Tuning a minibinder against a dTTP/UTP pyrophosphatase

The target is a dTTP/UTP pyrophosphatase from Chrysiogenaceae, possibly just one domain of it. The site is an exposed beta strand and the helices and loops around it.

Target sequence: MSLVLASASPRRSELLRTFGIPFVIRPPHVDECLDESDPMQLVTRLGEMKARAVVLPADQWIIAADTIVTIDDIILGKPRDREENRQMLQMLSGRAHRVYGGIALLNAPLNQIFLHAVCTSVRFRKLTTAMVDNYVASADGLDKAGGYGIQGSGAVLVESIDGCYDNVVGLSRSHLYQMMAAQGFFEGKAEA

Starting binder, 64 residues: KIIYFSFGDDSYAEYDEELDEYRLKVRKYNGGNPDVITVITTDKEEFLQYLKKFLEEFEEEEEE

In silico complex, binder last:
């Protein structure tokens, strides 16, 4: 059984590696501009697009994912620079926001795809000026939707979550495991 | 031409004749947060198996 991860995210590859199934990484090349206002539907469509954009001669299964951060019905992408990162953190400070994760599992030979959209609520602490300045200076959030990551130095920004932690990181292992188990991926696997 | 059937709550089954493509979308709730599961296939028999499984789960929930 051949497995491909259609993502350049090191966080997603590290999460997937914990399943103990060999895979190769093939980042997709897609235009992520879609006319879609519903975050659940948007992450679903983006996940599907990324999975279908990967072409390999021997591929059997392709996993793709997408992550969207929203607050007040506004999508927060990756900040363009540190000043936009600061503005995003100030917008999130002391409030709850939503993280949507789309997961795609494509059986390419059968042209059969399974899609799961997952919503997690995240509450930020009220951020002091020092907290914002220190995090922005680290540049940790510049390559992340919403301008922050919950792992590492960004952990101090988050007061609580309701839902899946891995979804906030970038790929819900709980949901992906169930999707893959339904396709027989873990049958006969020795216990670790 | 699209053949469409709604089960309510943003759940539906669909067949697109132009693409010869079947879609089943199911909205569920886990602890108050919505989950959306979608299956897309060109194989009618595989689609009917997933649809049957969904309908069995739907009936079980109503009996409680």

The binder's fourth strand pairs with the target's exposed strand, with backbone hydrogen bonds from binder Val36, Thr38 and Ile40 to target Ala117, Leu115 and Ile113. All structures and effects on binding here are a model's predictions, not measurements. Each step is compared with the parent, the best design so far.

The first step is Pro34→Lys, in the pairing strand, where the proline rests against target Met40 and Cys119. The replacement is predicted to diminish binding and is dropped. The model cannot place this variant reliably; perhaps a flexible, charged side chain is a poor substitute for a rigid ring on this nonpolar patch.

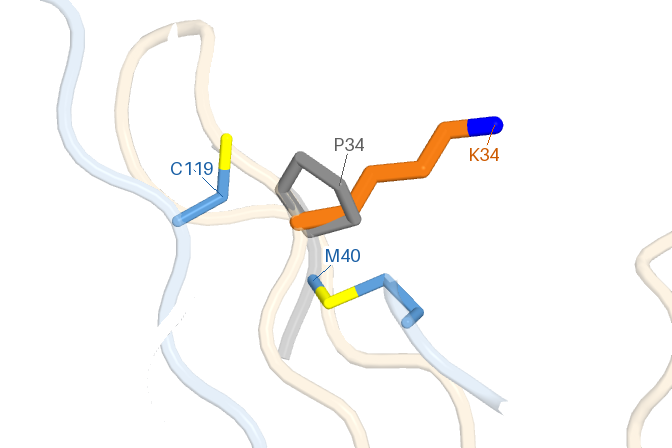
Pro34→Lys, with the old side chain gray, the new one orange, and target Met40 and Cys119 blue. These views use one predicted model apiece and draw its polar contacts as dashes; some don't hold up in repeat predictions, and the text doesn't count them.

Tyr50→Ile alters a residue in the binder's helix that lies against target Phe114. Predicted binding is about unchanged, so tyrosine stays. Isoleucine only grazes target Gln112 and Phe114, suggesting that the aromatic contact is not essential here.

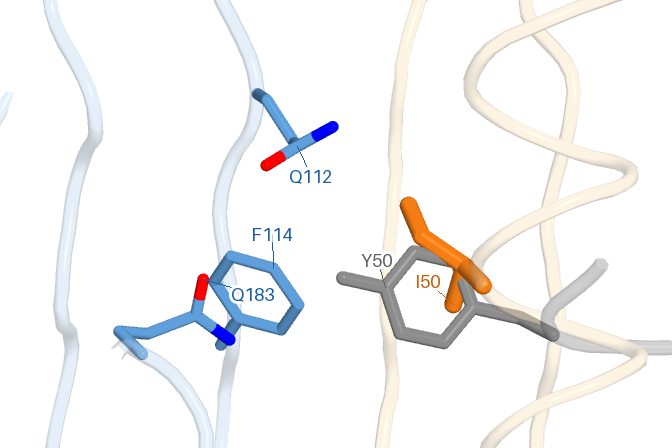
Tyr50→Ile beside target Gln112, Phe114 and Gln183.

Asn33→Phe changes the start of the pairing strand, where asparagine hydrogen bonds to the backbone of target Asp162. By the model, this variant is less likely to bind, and it is set aside. Its placement is uncertain, but the bulky ring may be hard to accommodate.

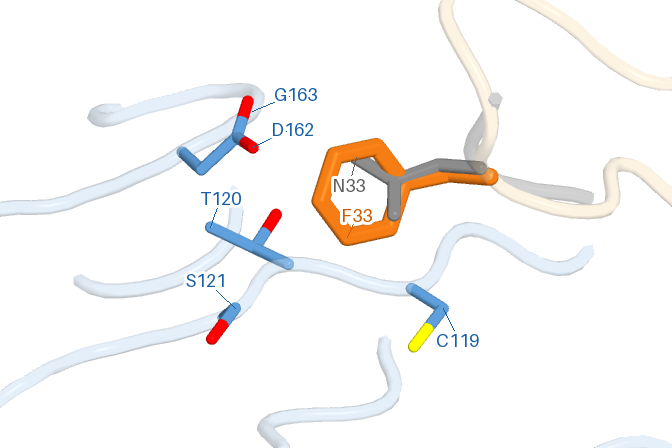
Asn33→Phe near target Cys119, Ser121 and Asp162.

Glu46→Lys reverses the charge of a helix residue that just brushes target Gln112. It is expected to make little difference, and the parent stands. Lysine makes the same glancing contact, so charge here seems to matter little.

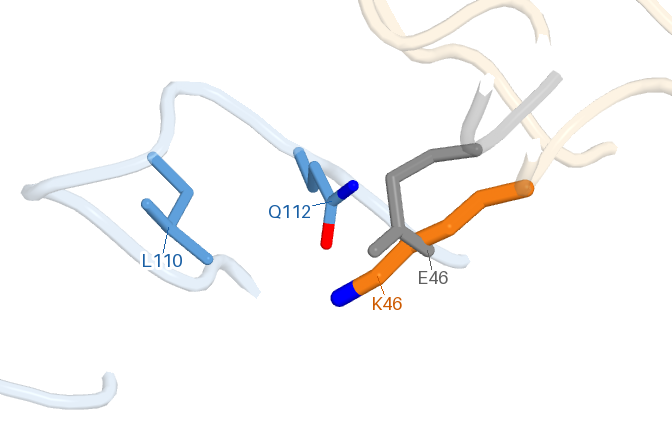
Glu46→Lys with target Leu110 and Gln112.

Val36→Met sits mid-strand, where valine touches target Met40 and pairs with the backbone of Ala117. This is predicted to boost binding and is carried forward. Methionine keeps both contacts and also packs against target Gln41, Thr44 and Ala117, while binder Pro34 gains a backbone hydrogen bond to Cys119. The longer, pliable side chain probably fills space between the target's strand and helix that valine cannot reach.

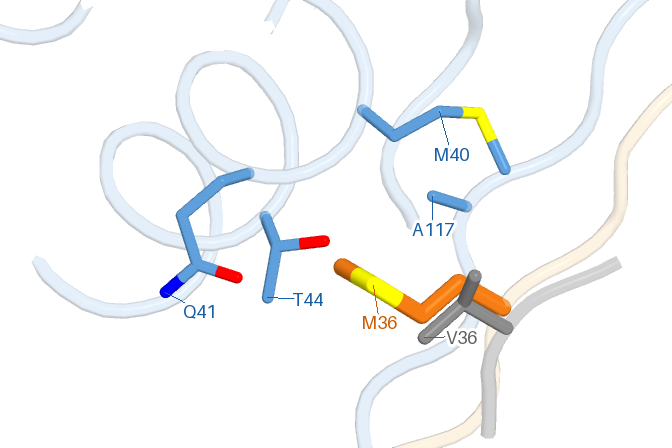
Val36→Met among target Met40, Gln41, Thr44 and Ala117.

Next comes Asp35→Glu/Thr42→Ala/Tyr50→Trp. Asp35 leans on and hydrogen bonds to target His116, loop residue Thr42 skims Leu110 and Asn111, and Tyr50 touches Phe114 and hydrogen bonds to Gln183. Predicted binding is sharply reduced, and none is kept. No dependable bound arrangement emerges. The larger residues at 35 and 50 could disturb those hydrogen bonds, but the three effects cannot be separated.

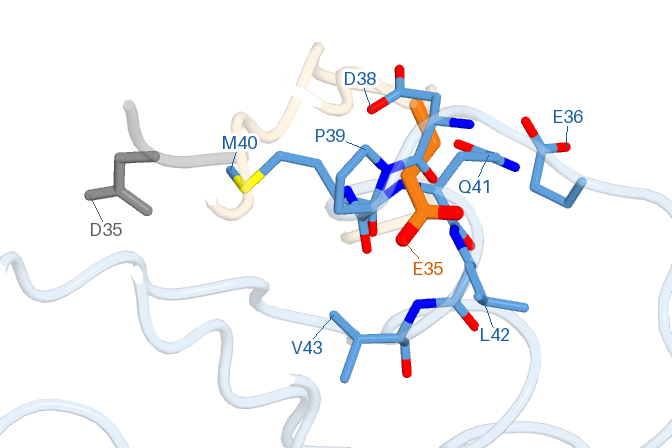
Asp35→Glu, with the variant laid onto the parent's pose, and target residues including Asp38, Met40 and Gln41.

Asn33→Lys replaces an asparagine that now touches target Cys119 and hydrogen bonds to Ser121 and the Asp162 backbone. The change is expected to help, giving a new parent. Lysine lies along target Cys119, Thr120 and Asp162 and forms a salt bridge with that aspartate. The charge pairing and added packing apparently outweigh losing asparagine's hydrogen bonds and the backbone bond from binder Pro34 to Cys119.

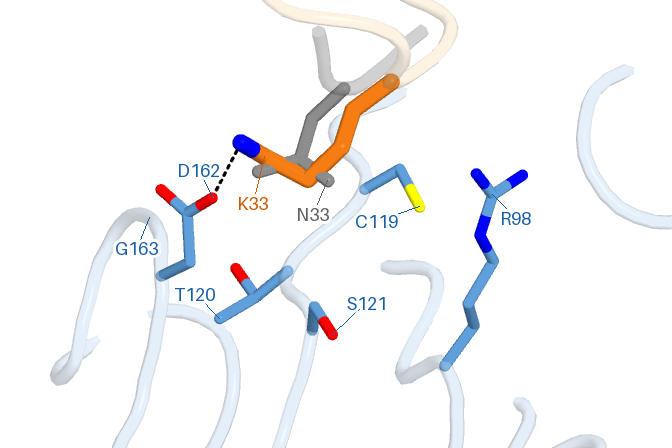
Asn33→Lys with target Cys119, Thr120, Ser121 and Asp162.

Thr38→Ile involves a strand residue that both pairs with and packs against target Leu115. Predicted binding holds roughly steady, so threonine remains. Isoleucine makes the same contacts, plausibly because both residues have the beta-branched shape that suits a strand.

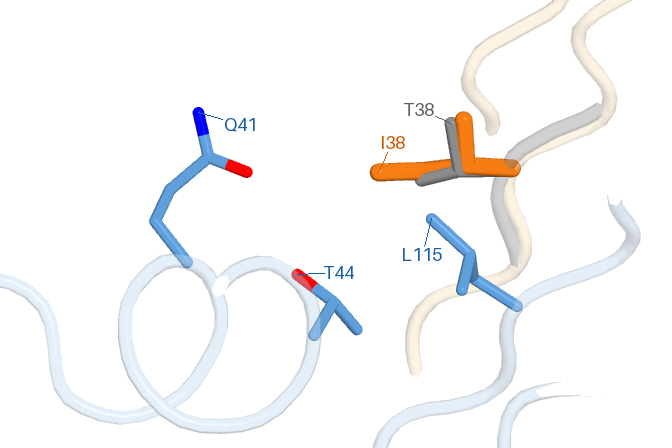
Thr38→Ile near target Gln41, Thr44 and Leu115.

Pro34→Lys is then tried on the current parent, whose proline still sits on target Met40 and Cys119. The model finds the variant much less likely to bind, and it is discarded. Again there is no trustworthy pose, which suggests that the preference for proline over lysine survives changes to its neighbors.

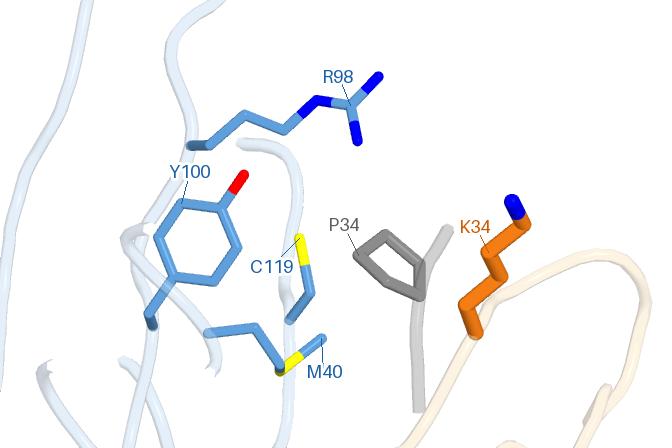
Pro34→Lys with target Met40, Arg98, Tyr100 and Cys119.

Pro34→Lys/Ile37→Asp/Thr38→Ile changes that proline together with the residues resting on target His116 and Leu115. The combination is expected to hurt badly and is not adopted. Lys34 makes a backbone bond to target Cys119 but lacks proline's packing, Asp37 hydrogen bonds to His116, and Ile38 holds on to Leu115. Binder Lys33 comes off Cys119 and Thr120, and Asp35 loses its bond to His116. Lys34 is the likeliest cause, given its effect alone.

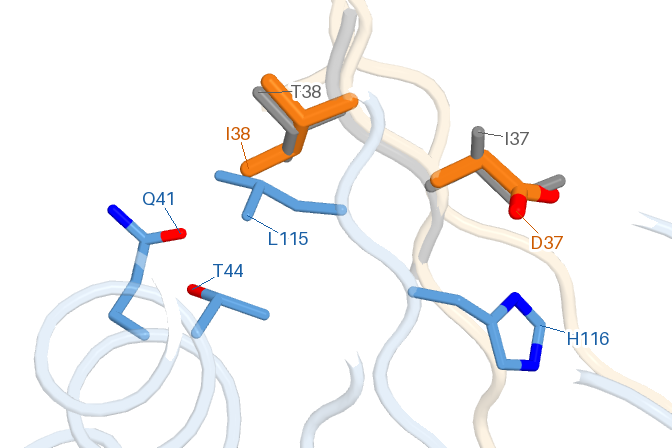
Thr38→Ile and Ile37→Asp with target Gln41, Thr44, Leu115 and His116.

In Lys33→Leu/Ile37→Asp/Glu46→Val, the outgoing residues supply the salt bridge to target Asp162, packing against His116 and, in this parent, a hydrogen bond to Gln112. Predicted binding is improved, and all three carry forward. Leu33 lies against target Cys119 and Asp162, Asp37 hydrogen bonds to His116, Val46 settles on Gln112 and Phe114, and Pro34 regains its backbone bond to Cys119. Nonpolar cover for Phe114 and a polar partner for the histidine may both contribute, though neither is isolated. Position 33 can evidently do without a positive charge.

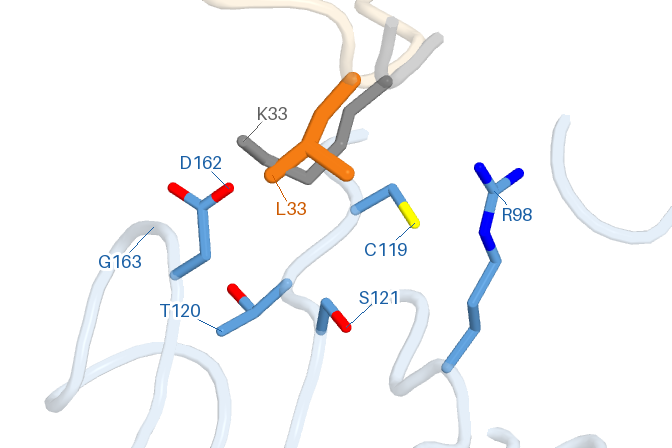
Lys33→Leu beside target Cys119, Thr120 and Asp162.

Lys25→Pro falls in the binder's third strand, where lysine hydrogen bonds to target Gln41. It is predicted to diminish binding greatly, so lysine stays. Proline makes no lasting target contact. Binder Glu21 and Arg23 gain salt bridges to target Arg52 and Glu48, but Ile40 moves its packing from Ile113 to Leu115, and Thr41 lets go of Gln112. Proline lacks a backbone NH and may distort the binder's sheet here, besides removing the bond to Gln41.

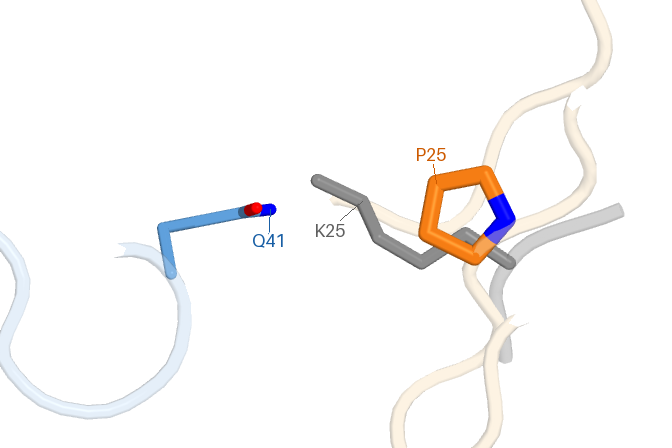
Lys25→Pro and target Gln41.

Arg27→Thr/Asp35→Ser/Glu64→Gln replaces a third-strand arginine salt-bridged to target Asp38, an aspartate hydrogen bonded to His116, and a terminal residue with no regular target contact. The variant is about as likely to bind, by the model, and the parent is retained. Thr27 and Gln64 find no stable partner, and Leu33 leaves target Cys119, but Ser35 touches Val118 and the backbone of binder Gly32 bonds to Arg98. Gains and losses may cancel.

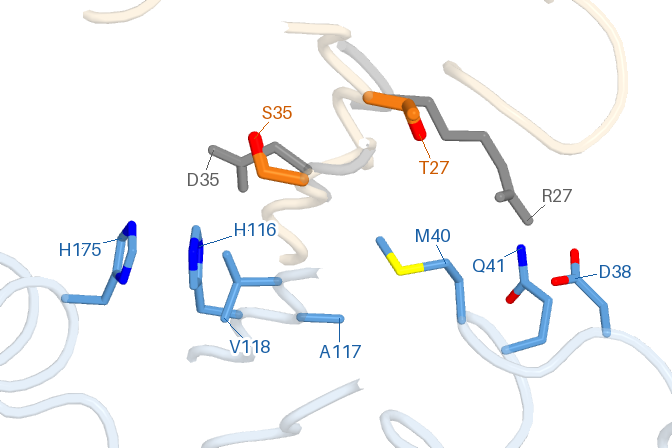
Asp35→Ser and Arg27→Thr with target Asp38, His116 and Val118.

Thr41→Asn is at the far end of the pairing strand, where threonine touches and hydrogen bonds to target Gln112. This is expected to hurt and is left behind. The binder shifts: Asn41 pairs with the backbone of target Ile113 and Asp35 with Cys119, the former partners of Ile40 and Pro34. Binder Arg27 reaches Met40, Pro34 leaves it, and Leu33 trades Cys119 and Asp162 for Arg98. The pairing seems to slip by one residue, perhaps because asparagine favors a strand less than threonine does.

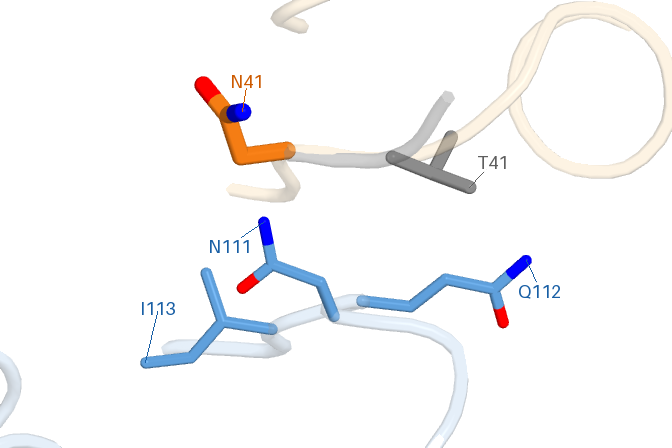
Thr41→Asn near target Asn111, Gln112 and Ile113.

For Glu21→Leu/Arg27→Ile/Val39→Thr, the original contacts are a faint touch on target Asn111, the salt bridge to Asp38 and packing against Phe114, respectively. Predicted binding is reduced, leaving the parent in place. Leu21 stays peripheral, Ile27 loses the salt bridge, and Thr39 still meets Phe114. A hydroxyl probably suits that ring less than a methyl does, although the lost charge pair could also matter.

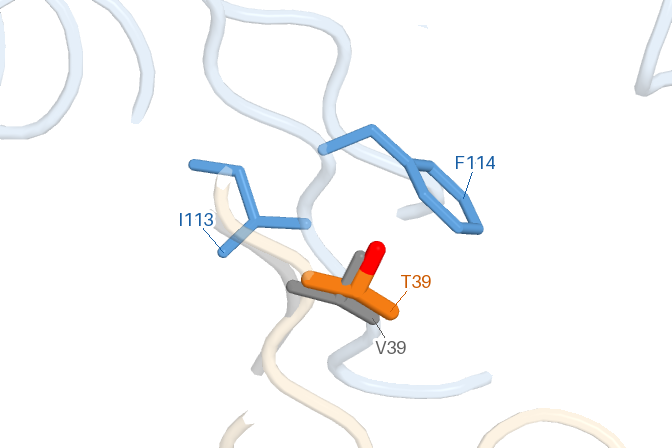
Val39→Thr against target Ile113 and Phe114.

Arg23→Lys/Arg27→Thr/Asp35→Ser changes a third-strand arginine with no persistent target contact, plus the partners of target Asp38 and His116. Predicted binding is essentially unchanged, and the set is not kept. Neither Lys23 nor Thr27 engages the target. As before, Ser35 meets target Val118, Gly32 bonds to Arg98 and Leu33 leaves Cys119, so this trade probably comes from the shared replacements at 27 and 35.

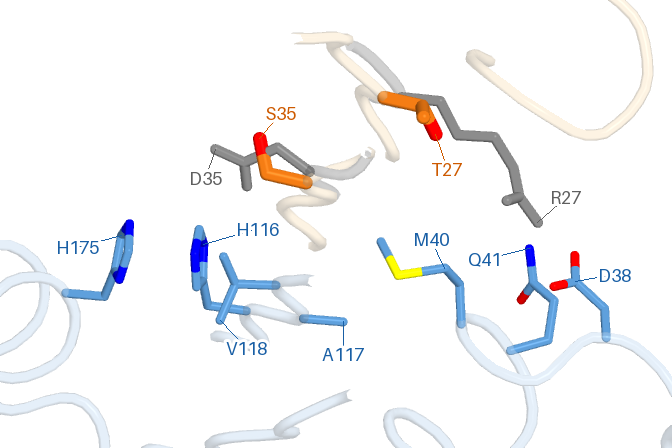
Asp35→Ser and Arg27→Thr near target Asp38, His116 and Val118.

Leu19→Ile/Asp35→Ser/Thr38→Ile involves a loop residue without a steady target partner, the aspartate bonded to target His116, and the threonine on Leu115. By the model this variant is more likely to bind, and it becomes the parent. Ile19 remains unengaged, Ser35 only skims target Met40, His116 and Ala117, and Ile38 keeps threonine's contacts. These contacts do not explain the gain, and Thr38→Ile alone is neutral in an earlier parent.

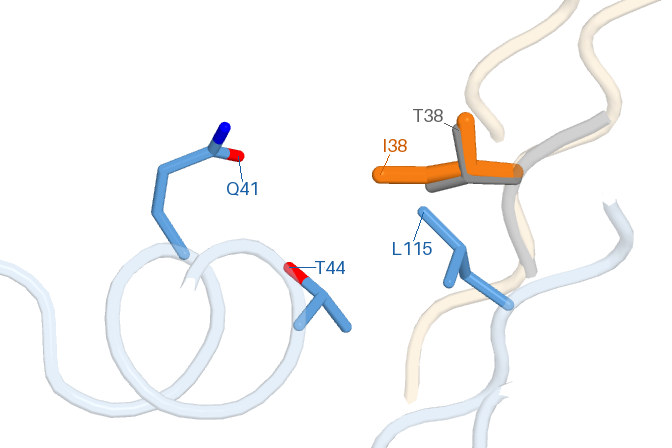
Thr38→Ile with target Gln41, Thr44 and Leu115.

That design is the best overall, with predicted binding far above the start and a confidently modelled interface. It carries Leu19→Ile/Asn33→Leu/Asp35→Ser/Val36→Met/Ile37→Asp/Thr38→Ile/Glu46→Val.

Final sequence: KIIYFSFGDDSYAEYDEEIDEYRLKVRKYNGGLPSMDIVITTDKEVFLQYLKKFLEEFEEEEEE

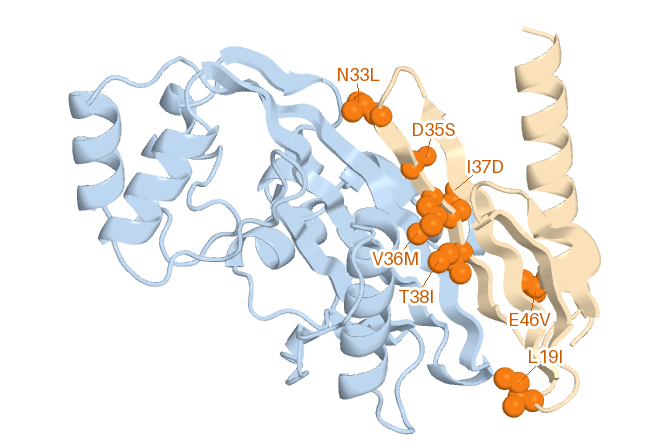
The final complex, with the target pale blue, the binder pale orange, and side chains that differ from the start as orange spheres.

What the predictions favor is a binder strand held in register, with positions 34, 36, 38 and 40 pairing to the backbones of target Cys119, Ala117, Leu115 and Ile113. Along it, they favor proline at 34 against target Met40 and Cys119, and a long nonpolar methionine at 36 reaching Met40 and Thr44. Position 33 takes lysine or leucine beside target Asp162, and 38 takes threonine or isoleucine. Aspartate at 37 gives target His116 a hydrogen bond partner, and with it present, serine is tolerated at 35.

The favored design also surrounds target Phe114 with binder Val39, Val46 and Tyr50, and offers target Gln41, Asp38 and Gln112 polar partners in Lys25, Arg27 and Thr41. The predictions argue against lysine at 34, phenylalanine at 33, proline at 25 and asparagine at 41. Threonine at 39, glutamate at 35 and tryptophan at 50 deserve caution, though each appears only in combination with other replacements.